A tryptophan on a short helical stretch was the most distinctive residue of the site chosen on the target, a bacterial sulfite reductase. Beside it lay a lysine, and nearby loops carried phenylalanines and aspartates.

Target sequence, possibly one domain of the enzyme: MKNQYVIDRGCKFCFNCKWTCPADAIVVVDDLMQIDQERCRHCGRCYENCPNEAVRIIPLAEKTTATTGETHT

Starting minibinder, 93 residues: PPKFSDSVTPEQIKAALDELKGHRDMLEKALKVLVDAGLASEEVKEIYEKFKKGEASADEAAEALLDAILNLSKELQVNFANMLANMIDYINQ

This is the structural model for those sequences.
């Protein structure tokens, strides 16, 4: 089971997620701390190591576009 | 919570780096953050490459980090000081 991790605007730029990421997936783009989703190994270290709880978890197995697509809103 | 909020002195940054000198893996990670974020001069990038190969000492890496961080904006200096504090917490757990 994989989770998607995203960094929200609550990030305090302490870089703790960046130096702990084993896939080197954390980048700074346009003054934003972002996770390169193509490099992310879905390990969760960024979530565990963020002292400001700025990392959100989105379960990939429960991201069901098929369910949402069937209702078309 | 962040250890530093408004400002940090050069002495505080140096003290944090001195605590990390016994931990080459942490010094390397700190250098890598600067390089990856586009905040490292060419001189600092050279030190990082030598450090990865074991060709630079912990003292040289710490001195390069101190100089690089002190050349950043005040806000970035605080951010990097907090990163170093988090590294220190990590090695002490």
């Amino acid at each position: 089971m994989k989770n998607q991790y995203v960094i929200d605007r609550g990030c305090k730029f302490c870089f703790n997620c960046k130096w702990t990421c084993p896939a080197d997936a954390i980048v700074v783009v346009d003054d934003l701390m972002q996770i390169d989703q193509e490099r992310c190994r879905h390990c969760g270290r960024c979530y565990e190591n963020c002292p400001n709880e700025a990392v959100r978890i989105i379960p990939l197995a429960e991201k069901t576009t098929a369910t949402t697509g069937e209702t078309h809103t | 919570p962040p250890k530093f909020s408004d400002s940090v002195t050069p002495e505080q940054i140096k003290a944090a780096l001195d605590e990390l000198k016994g931990h080459r893996d942490m010094l390397e990670k700190a250098l890598k953050v600067l390089v990856d974020a586009g905040l490292a001069s060419e001189e600092v990038k050279e030190i990082y490459e030598k450090f990865k190969k074991g060709e630079a000492s912990a003292d040289e890496a710490a001195e390069a980090l101190l100089d690089a961080i002190l050349n950043l904006s005040k806000e970035l200096q605080v951010n990097f000081a907090n990163m170093l504090a988090n590294m220190i917490d990590y090695i002490n757990q």

No affinity was measured, and all structures and outcomes here are predictions.

The starting binder faced the target with helices 2 and 5. Helix 2 lay against target K18 and W19, helix 5 ran from target F13 to W19, and both touched target F15. Each candidate was made by editing the incumbent, the best binder so far, and was compared with it. Edited positions always refer to the binder.

## Candidate 1: positions 80 and 87

The edits were F to W at position 80 and M to L at position 87, where helix 5 had rested on target F15 and W19, respectively. The candidate ranked far lower than the starting design, which remained the incumbent. No reliable complex was predicted. Tryptophan may have been too bulky beside target F15, although the branched leucine could also have contributed.

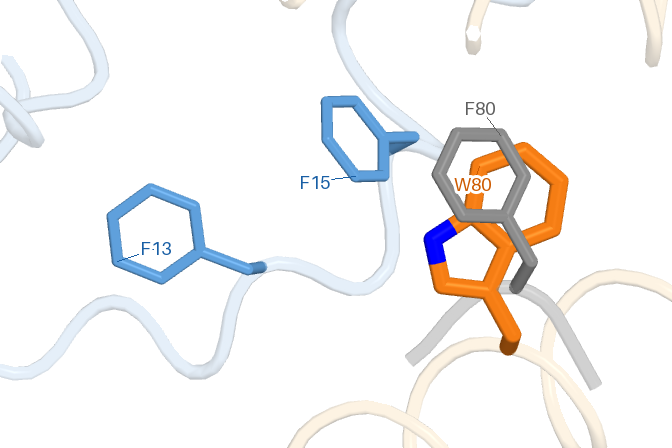
F to W at position 80 near target F13 and F15, with the old side chain gray, the new one orange and target residues blue. Only one of the repeated predictions is pictured each time, with dashes for its possible hydrogen bonds; a bond that most other predictions lack is treated as absent in the text.

## Candidate 2: positions 29 and 36

Helix 2 received K to Y at position 29, which had touched target W19, and D to N at position 36, which had formed a salt bridge with target K18. The pair was computed to be strongly unfavorable. The binder could not be placed with confidence, and removing the charge that paired with the target's lysine was one plausible cause.

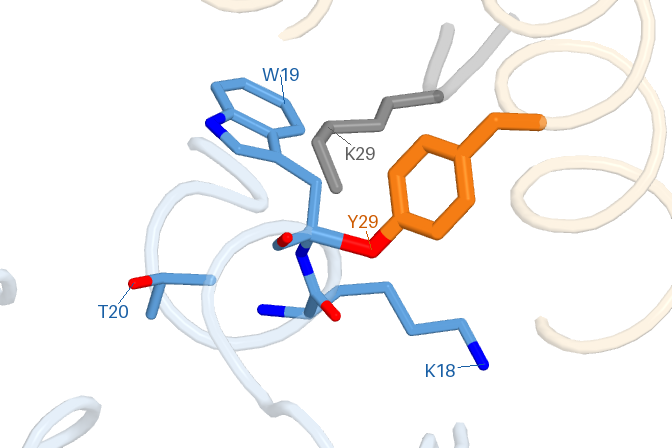
K to Y at position 29, with target K18, W19 and T20.

## Candidate 3: positions 2, 80 and 83

This candidate combined P to Q at position 2, F to R at position 80 and M to F at position 83. The loop proline had no lasting target contact, whereas binder F80 and M83 both met target F15, and M83 also reached W19. It ranked worse. Its pose was uncertain, but a charged arginine would probably have suited this nonpolar patch poorly.

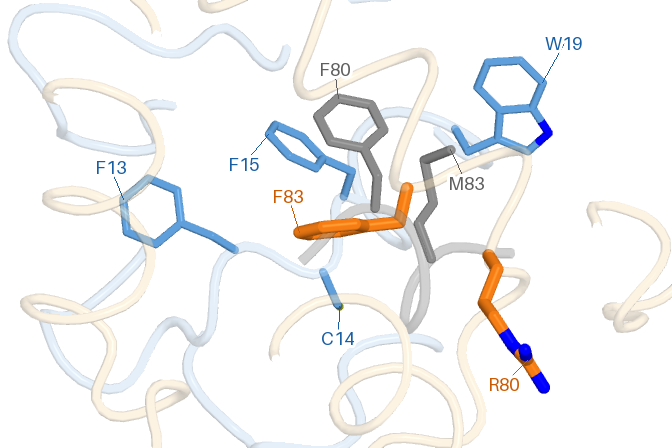
M to F at position 83 and F to R at position 80, with target F13, F15 and W19.

## Candidate 4: positions 29, 37 and 79

The edits were K to R at position 29, A to R at position 37 and N to R at position 79. The old residues had, in order, leaned on target W19, grazed V28 and contacted F13. The set was expected to hurt. No dependable pose emerged, perhaps because long cationic side chains lacked room where alanine and asparagine had been.

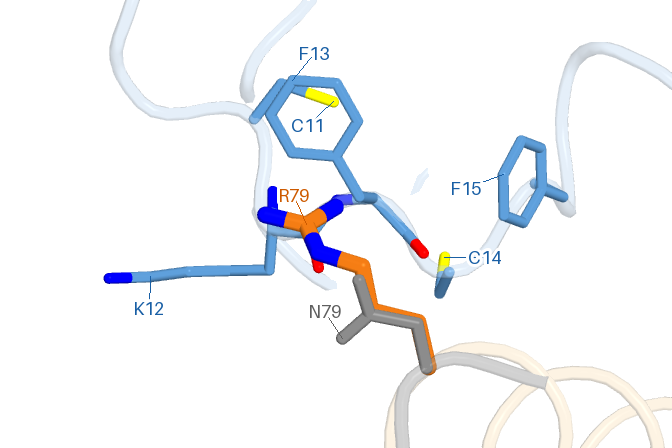
N to R at position 79, laid onto the incumbent's pose, with target K12, F13 and C14.

## Candidate 5: positions 29, 80 and 86

K to M at position 29, F to I at position 80 and N to S at position 86 altered residues touching target W19, F15 and N16, respectively. The ranking was essentially unchanged, and the incumbent stayed. Methionine and isoleucine kept the same partners, while serine donated or accepted a hydrogen bond at target N16. Nonpolar contact therefore seemed able to stand in for the original lysine and phenylalanine.

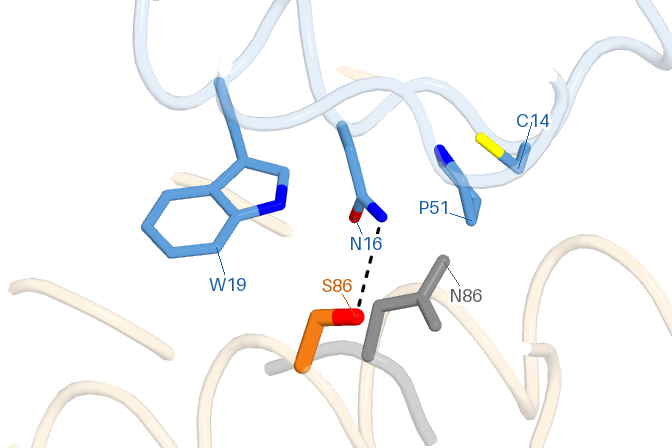
N to S at position 86, with target C14, N16, W19 and P51.

## Candidate 6: positions 33 and 80

V to A at position 33 accompanied F to Y at position 80. The valine had nestled among target F15, K18 and W19, and the phenylalanine against F15. The candidate ranked lower, and its placement was unresolved. Alanine may have left a cavity, or the tyrosine hydroxyl may have been buried without a partner.

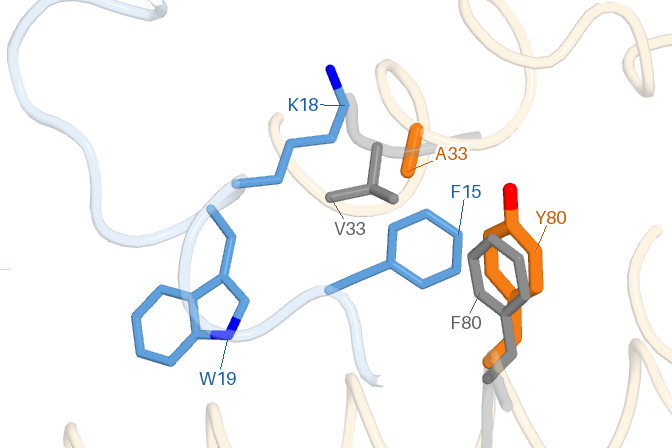
V to A at position 33 and F to Y at position 80, with target F15, K18 and W19.

## Candidate 7: positions 26 and 36

On helix 2, M to Q at position 26 changed a contact with target W19, and D to E at position 36 lengthened the partner of target K18. The candidate ranked about level and was not adopted. Glutamine only brushed the tryptophan, while glutamate kept the salt bridge and stayed near the like-charged target D24. Charge thus appeared to matter more than length at position 36.

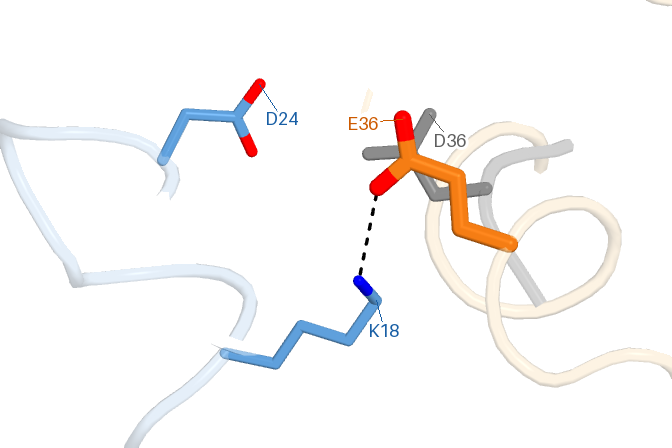
D to E at position 36, with target K18 and D24.

## Candidate 8: positions 37 and 79

The edits were A to T at position 37, which had scarcely reached target V28, and N to G at position 79, which had lain against target F13. This candidate ranked higher and became the incumbent. Threonine contacted target F15 and K18, glycine skimmed target K12, F13 and C14, and binder L76 gained contact with F15. Threonine may have filled spare space while glycine let helix 5 settle against the loop, but neither edit was tested alone.

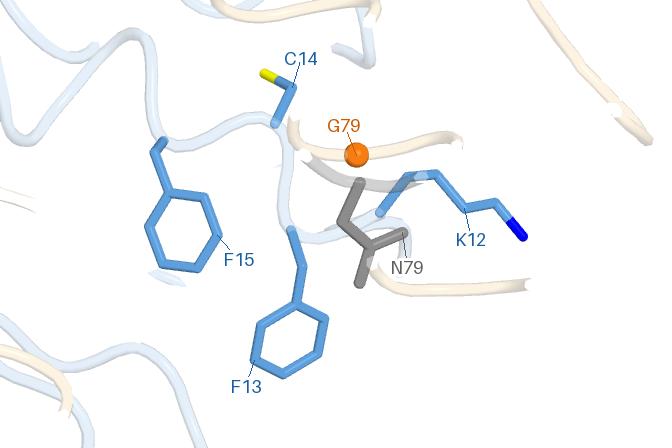
N to G at position 79, with target K12, F13, C14 and F15.

## Candidate 9: positions 28, 75 and 76

E to L at position 28 and E to R at position 75 replaced residues without persistent target contacts, while L to I at position 76 reshaped the contact with target F15. The combination was computed to be favorable and was carried forward.

The pose shifted. On helix 5, arginine hydrogen-bonded to the backbone of target R9 and C11 and lay against F13, and isoleucine met target F13 and D31. Binder L28 made no lasting contact. Binder V33 engaged target W19, and binder T37 touched target V27 and formed a backbone-to-backbone hydrogen bond with V28. In exchange, binder M26 left target W19, binder N86 left target N16, and binder K32 lost its salt bridge to target D24. The new backbone bonds plausibly helped outweigh these losses.

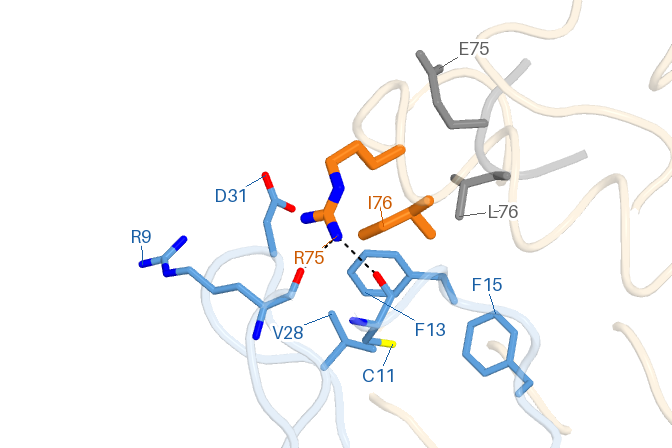
L to I at position 76 and E to R at position 75, with target R9, C11, F13 and D31.

## Candidate 10: positions 13 and 87

I to L at position 13 changed a helix 1 residue with no stable target contact, and M to Y at position 87 changed one that by now only grazed target W19. The pair was expected to help, giving a new incumbent. Neither residue gained contact, although binder K32 now rested on target W19 and binder T37 lost target V27. These small rearrangements did not clearly explain the gain.

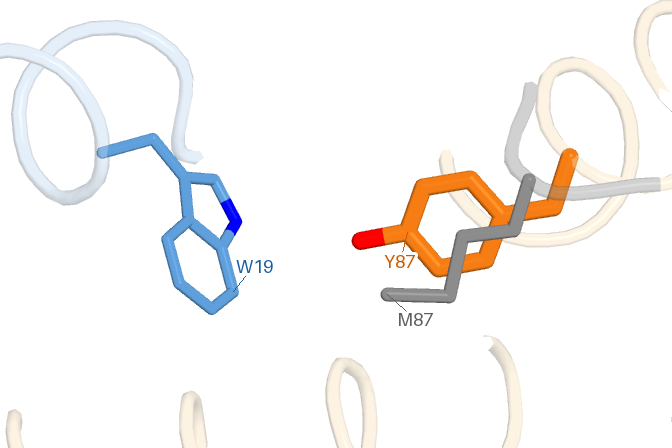
M to Y at position 87, with target W19.

## Candidate 11: positions 29 and 76

K to E at position 29 reversed a charge beside target W19, and I to V at position 76 shortened a residue touching target F13 and D31. The edits were expected to reduce affinity. Glutamate still met the tryptophan, but valine kept only F13, while binder S73 gained a hydrogen bond to target D31. Either the lost packing or an acid against the electron-rich indole ring could have been responsible.

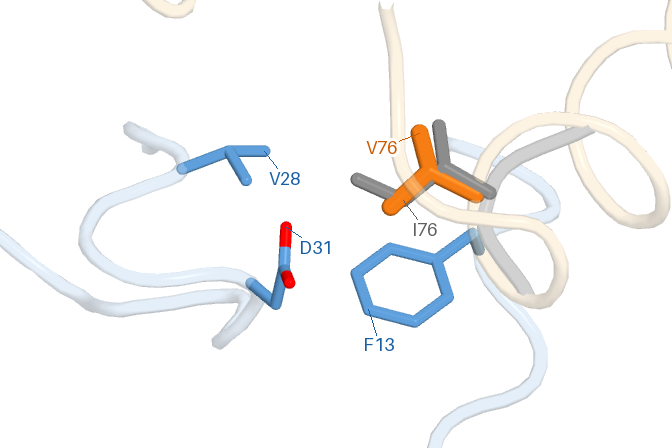
I to V at position 76, with target F13, V28 and D31.

## Candidate 12: positions 36 and 80

D to Y at position 36 replaced the salt-bridge partner of target K18, and F to K at position 80 replaced the ring against target F15. The candidate ranked much worse and had no trustworthy pose. It probably suffered from losing an ion pair, from bringing charge into a nonpolar contact, or from both.

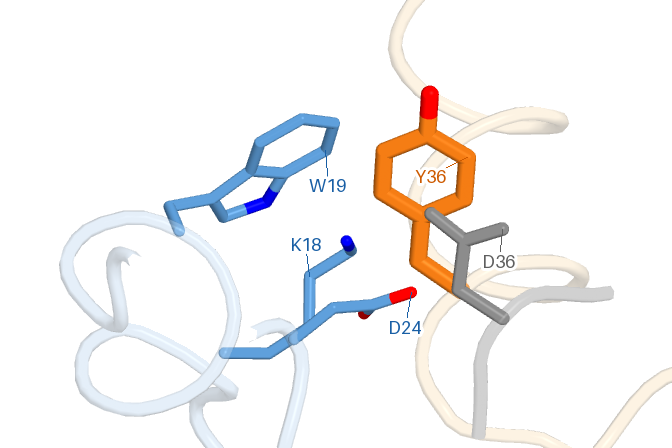
D to Y at position 36, laid onto the incumbent's pose, with target K18, W19 and D24.

## Candidate 13: positions 33, 75 and 79

The edits were V to I at position 33, R to L at position 75 and G to D at position 79. Valine had touched target F15, K18 and W19, arginine had bonded to the target's loop backbone, and glycine had brushed target K12 and F13. The result was computed to be highly unfavorable, with no clear binding geometry. Leucine could not supply arginine's hydrogen bonds, and the other edits may have crowded the interface.

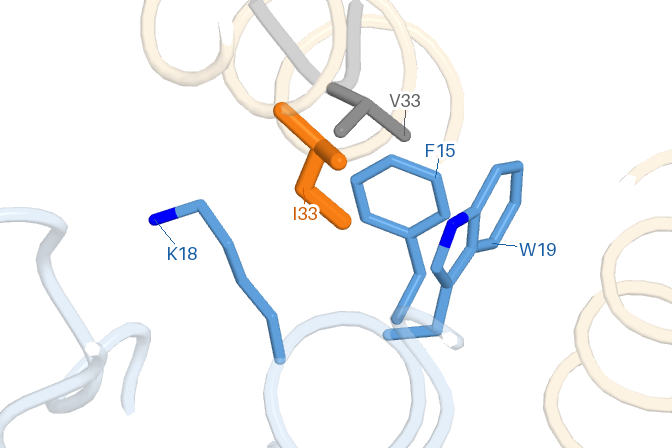
V to I at position 33, with target F15, K18 and W19.

## Candidate 14: positions 75 and 76

R to K at position 75 was paired with I to L at position 76. Both old residues had contacted target F13, with arginine also bonding to the backbone of R9 and C11 and isoleucine reaching D31. The candidate ranked lower. Lysine kept the phenylalanine contact but lost the hydrogen bonds, whereas leucine retained its partners and added target V28. The missing bonds were a possible cause, though the altered branching could also have mattered.

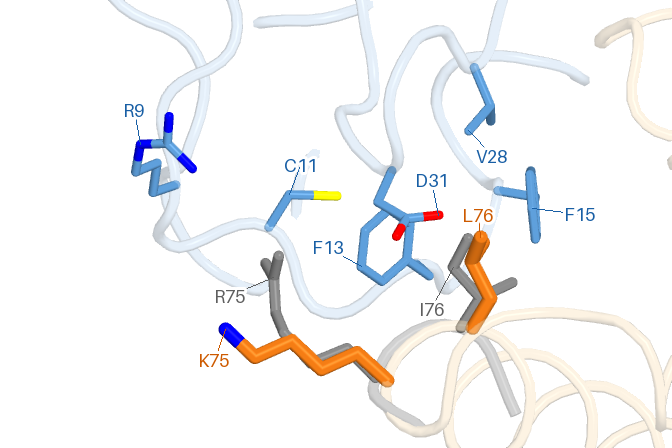
I to L at position 76 and R to K at position 75, with target R9, C11, F13, V28 and D31.

## Candidate 15: positions 29 and 75

K to E at position 29, against target W19, was now combined with R to K at position 75, against target R9, C11 and F13. Together they were expected to hurt. Both residues kept their contacts, this time including the backbone hydrogen bonds, but binder K32 left target W19. Lost hydrogen bonds therefore could not explain both lysine candidates. Arginine's flat guanidinium group may have fitted the loop better, or the glutamate may have been the liability here.

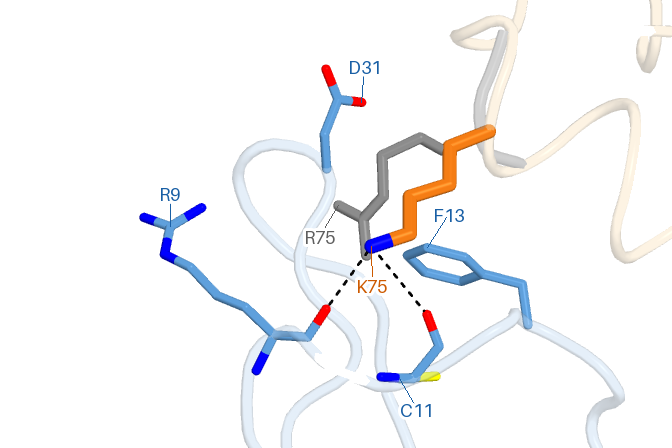
R to K at position 75, with target R9, C11, F13 and D31.

## Candidate 16: positions 37 and 87

T to R at position 37 came with Y to F at position 87. Threonine had sat against target F15 and K18 with its backbone bonded to V28, while tyrosine had lightly touched target W19. The candidate ranked far lower and could not be reliably positioned. Crowding by arginine seemed likely, as in candidate 4, although the lost hydroxyl could not be excluded.

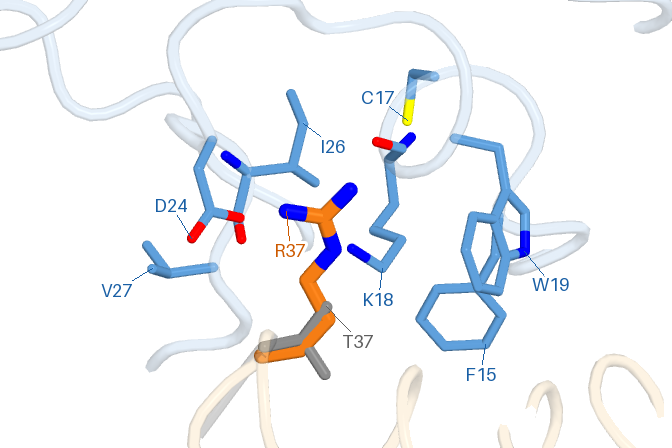
T to R at position 37, laid onto the incumbent's pose, with target F15, K18, I26 and V27.

## Candidate 17: positions 66 and 87

L to A at position 66 trimmed a helix 4 residue with no sustained target contact, and Y to M at position 87 restored the original residue at the edge of target W19. The pair was expected to reduce affinity greatly. Methionine made fuller contact with the tryptophan, binder K32 lost its own, and alanine stayed off the target. The contacts hardly accounted for so large a drop, and the smaller residue may instead have loosened the binder's fold.

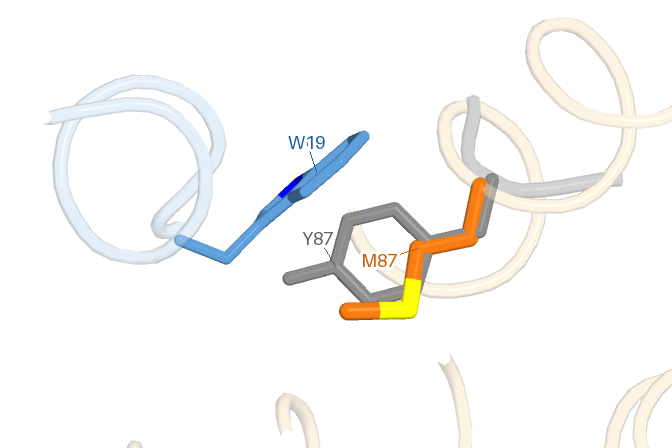
Y to M at position 87, with target W19 and the old binder laid onto the new pose.

## The resulting design

Candidate 10 was the best overall and ranked far higher than the start. It carried the edits of candidates 8, 9 and 10, giving binder residues L13, L28, T37, R75, I76, G79 and Y87.

Final sequence: PPKFSDSVTPEQLKAALDELKGHRDMLLKALKVLVDTGLASEEVKEIYEKFKKGEASADEAAEALLDAILNLSKRIQVGFANMLANYIDYINQ

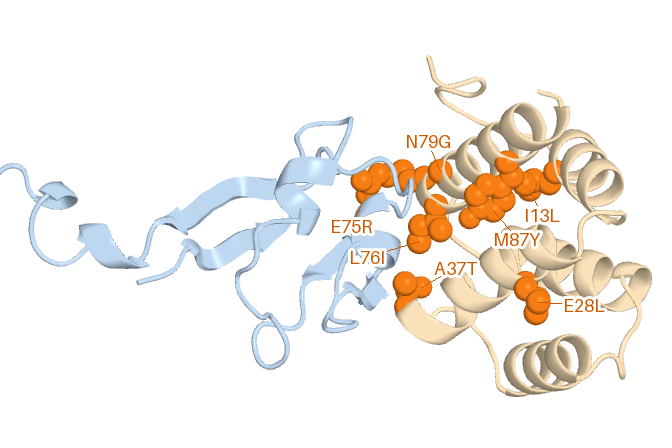
The final complex, with the target pale blue, the binder pale orange and side chains that differ from the start as orange spheres.

Because edits always came in groups, preferences at single positions remained inferences. On helix 2, the predictions favored valine at position 33 among target F15, K18 and W19, an acid at position 36 to pair with K18, and a compact threonine at position 37, its backbone bonded to target V28. Binder L39 also touched that valine. Lysines at positions 29 and 32 covered target W19, with methionine apparently tolerated at 29.

On helix 5, they favored arginine at position 75 for the target's loop backbone and F13, isoleucine at 76 against target F13 and D31, glycine at 79, and nonpolar side chains such as phenylalanine at 80 and methionine at 83 over target F15. They also supported keeping binder L66 and Y87, despite little or no direct contact. They disfavored designs that resized position 33, removed the acid at 36, or placed glutamate at 29, arginine at 37, a charge at 79, or a charged or larger aromatic side chain at 80.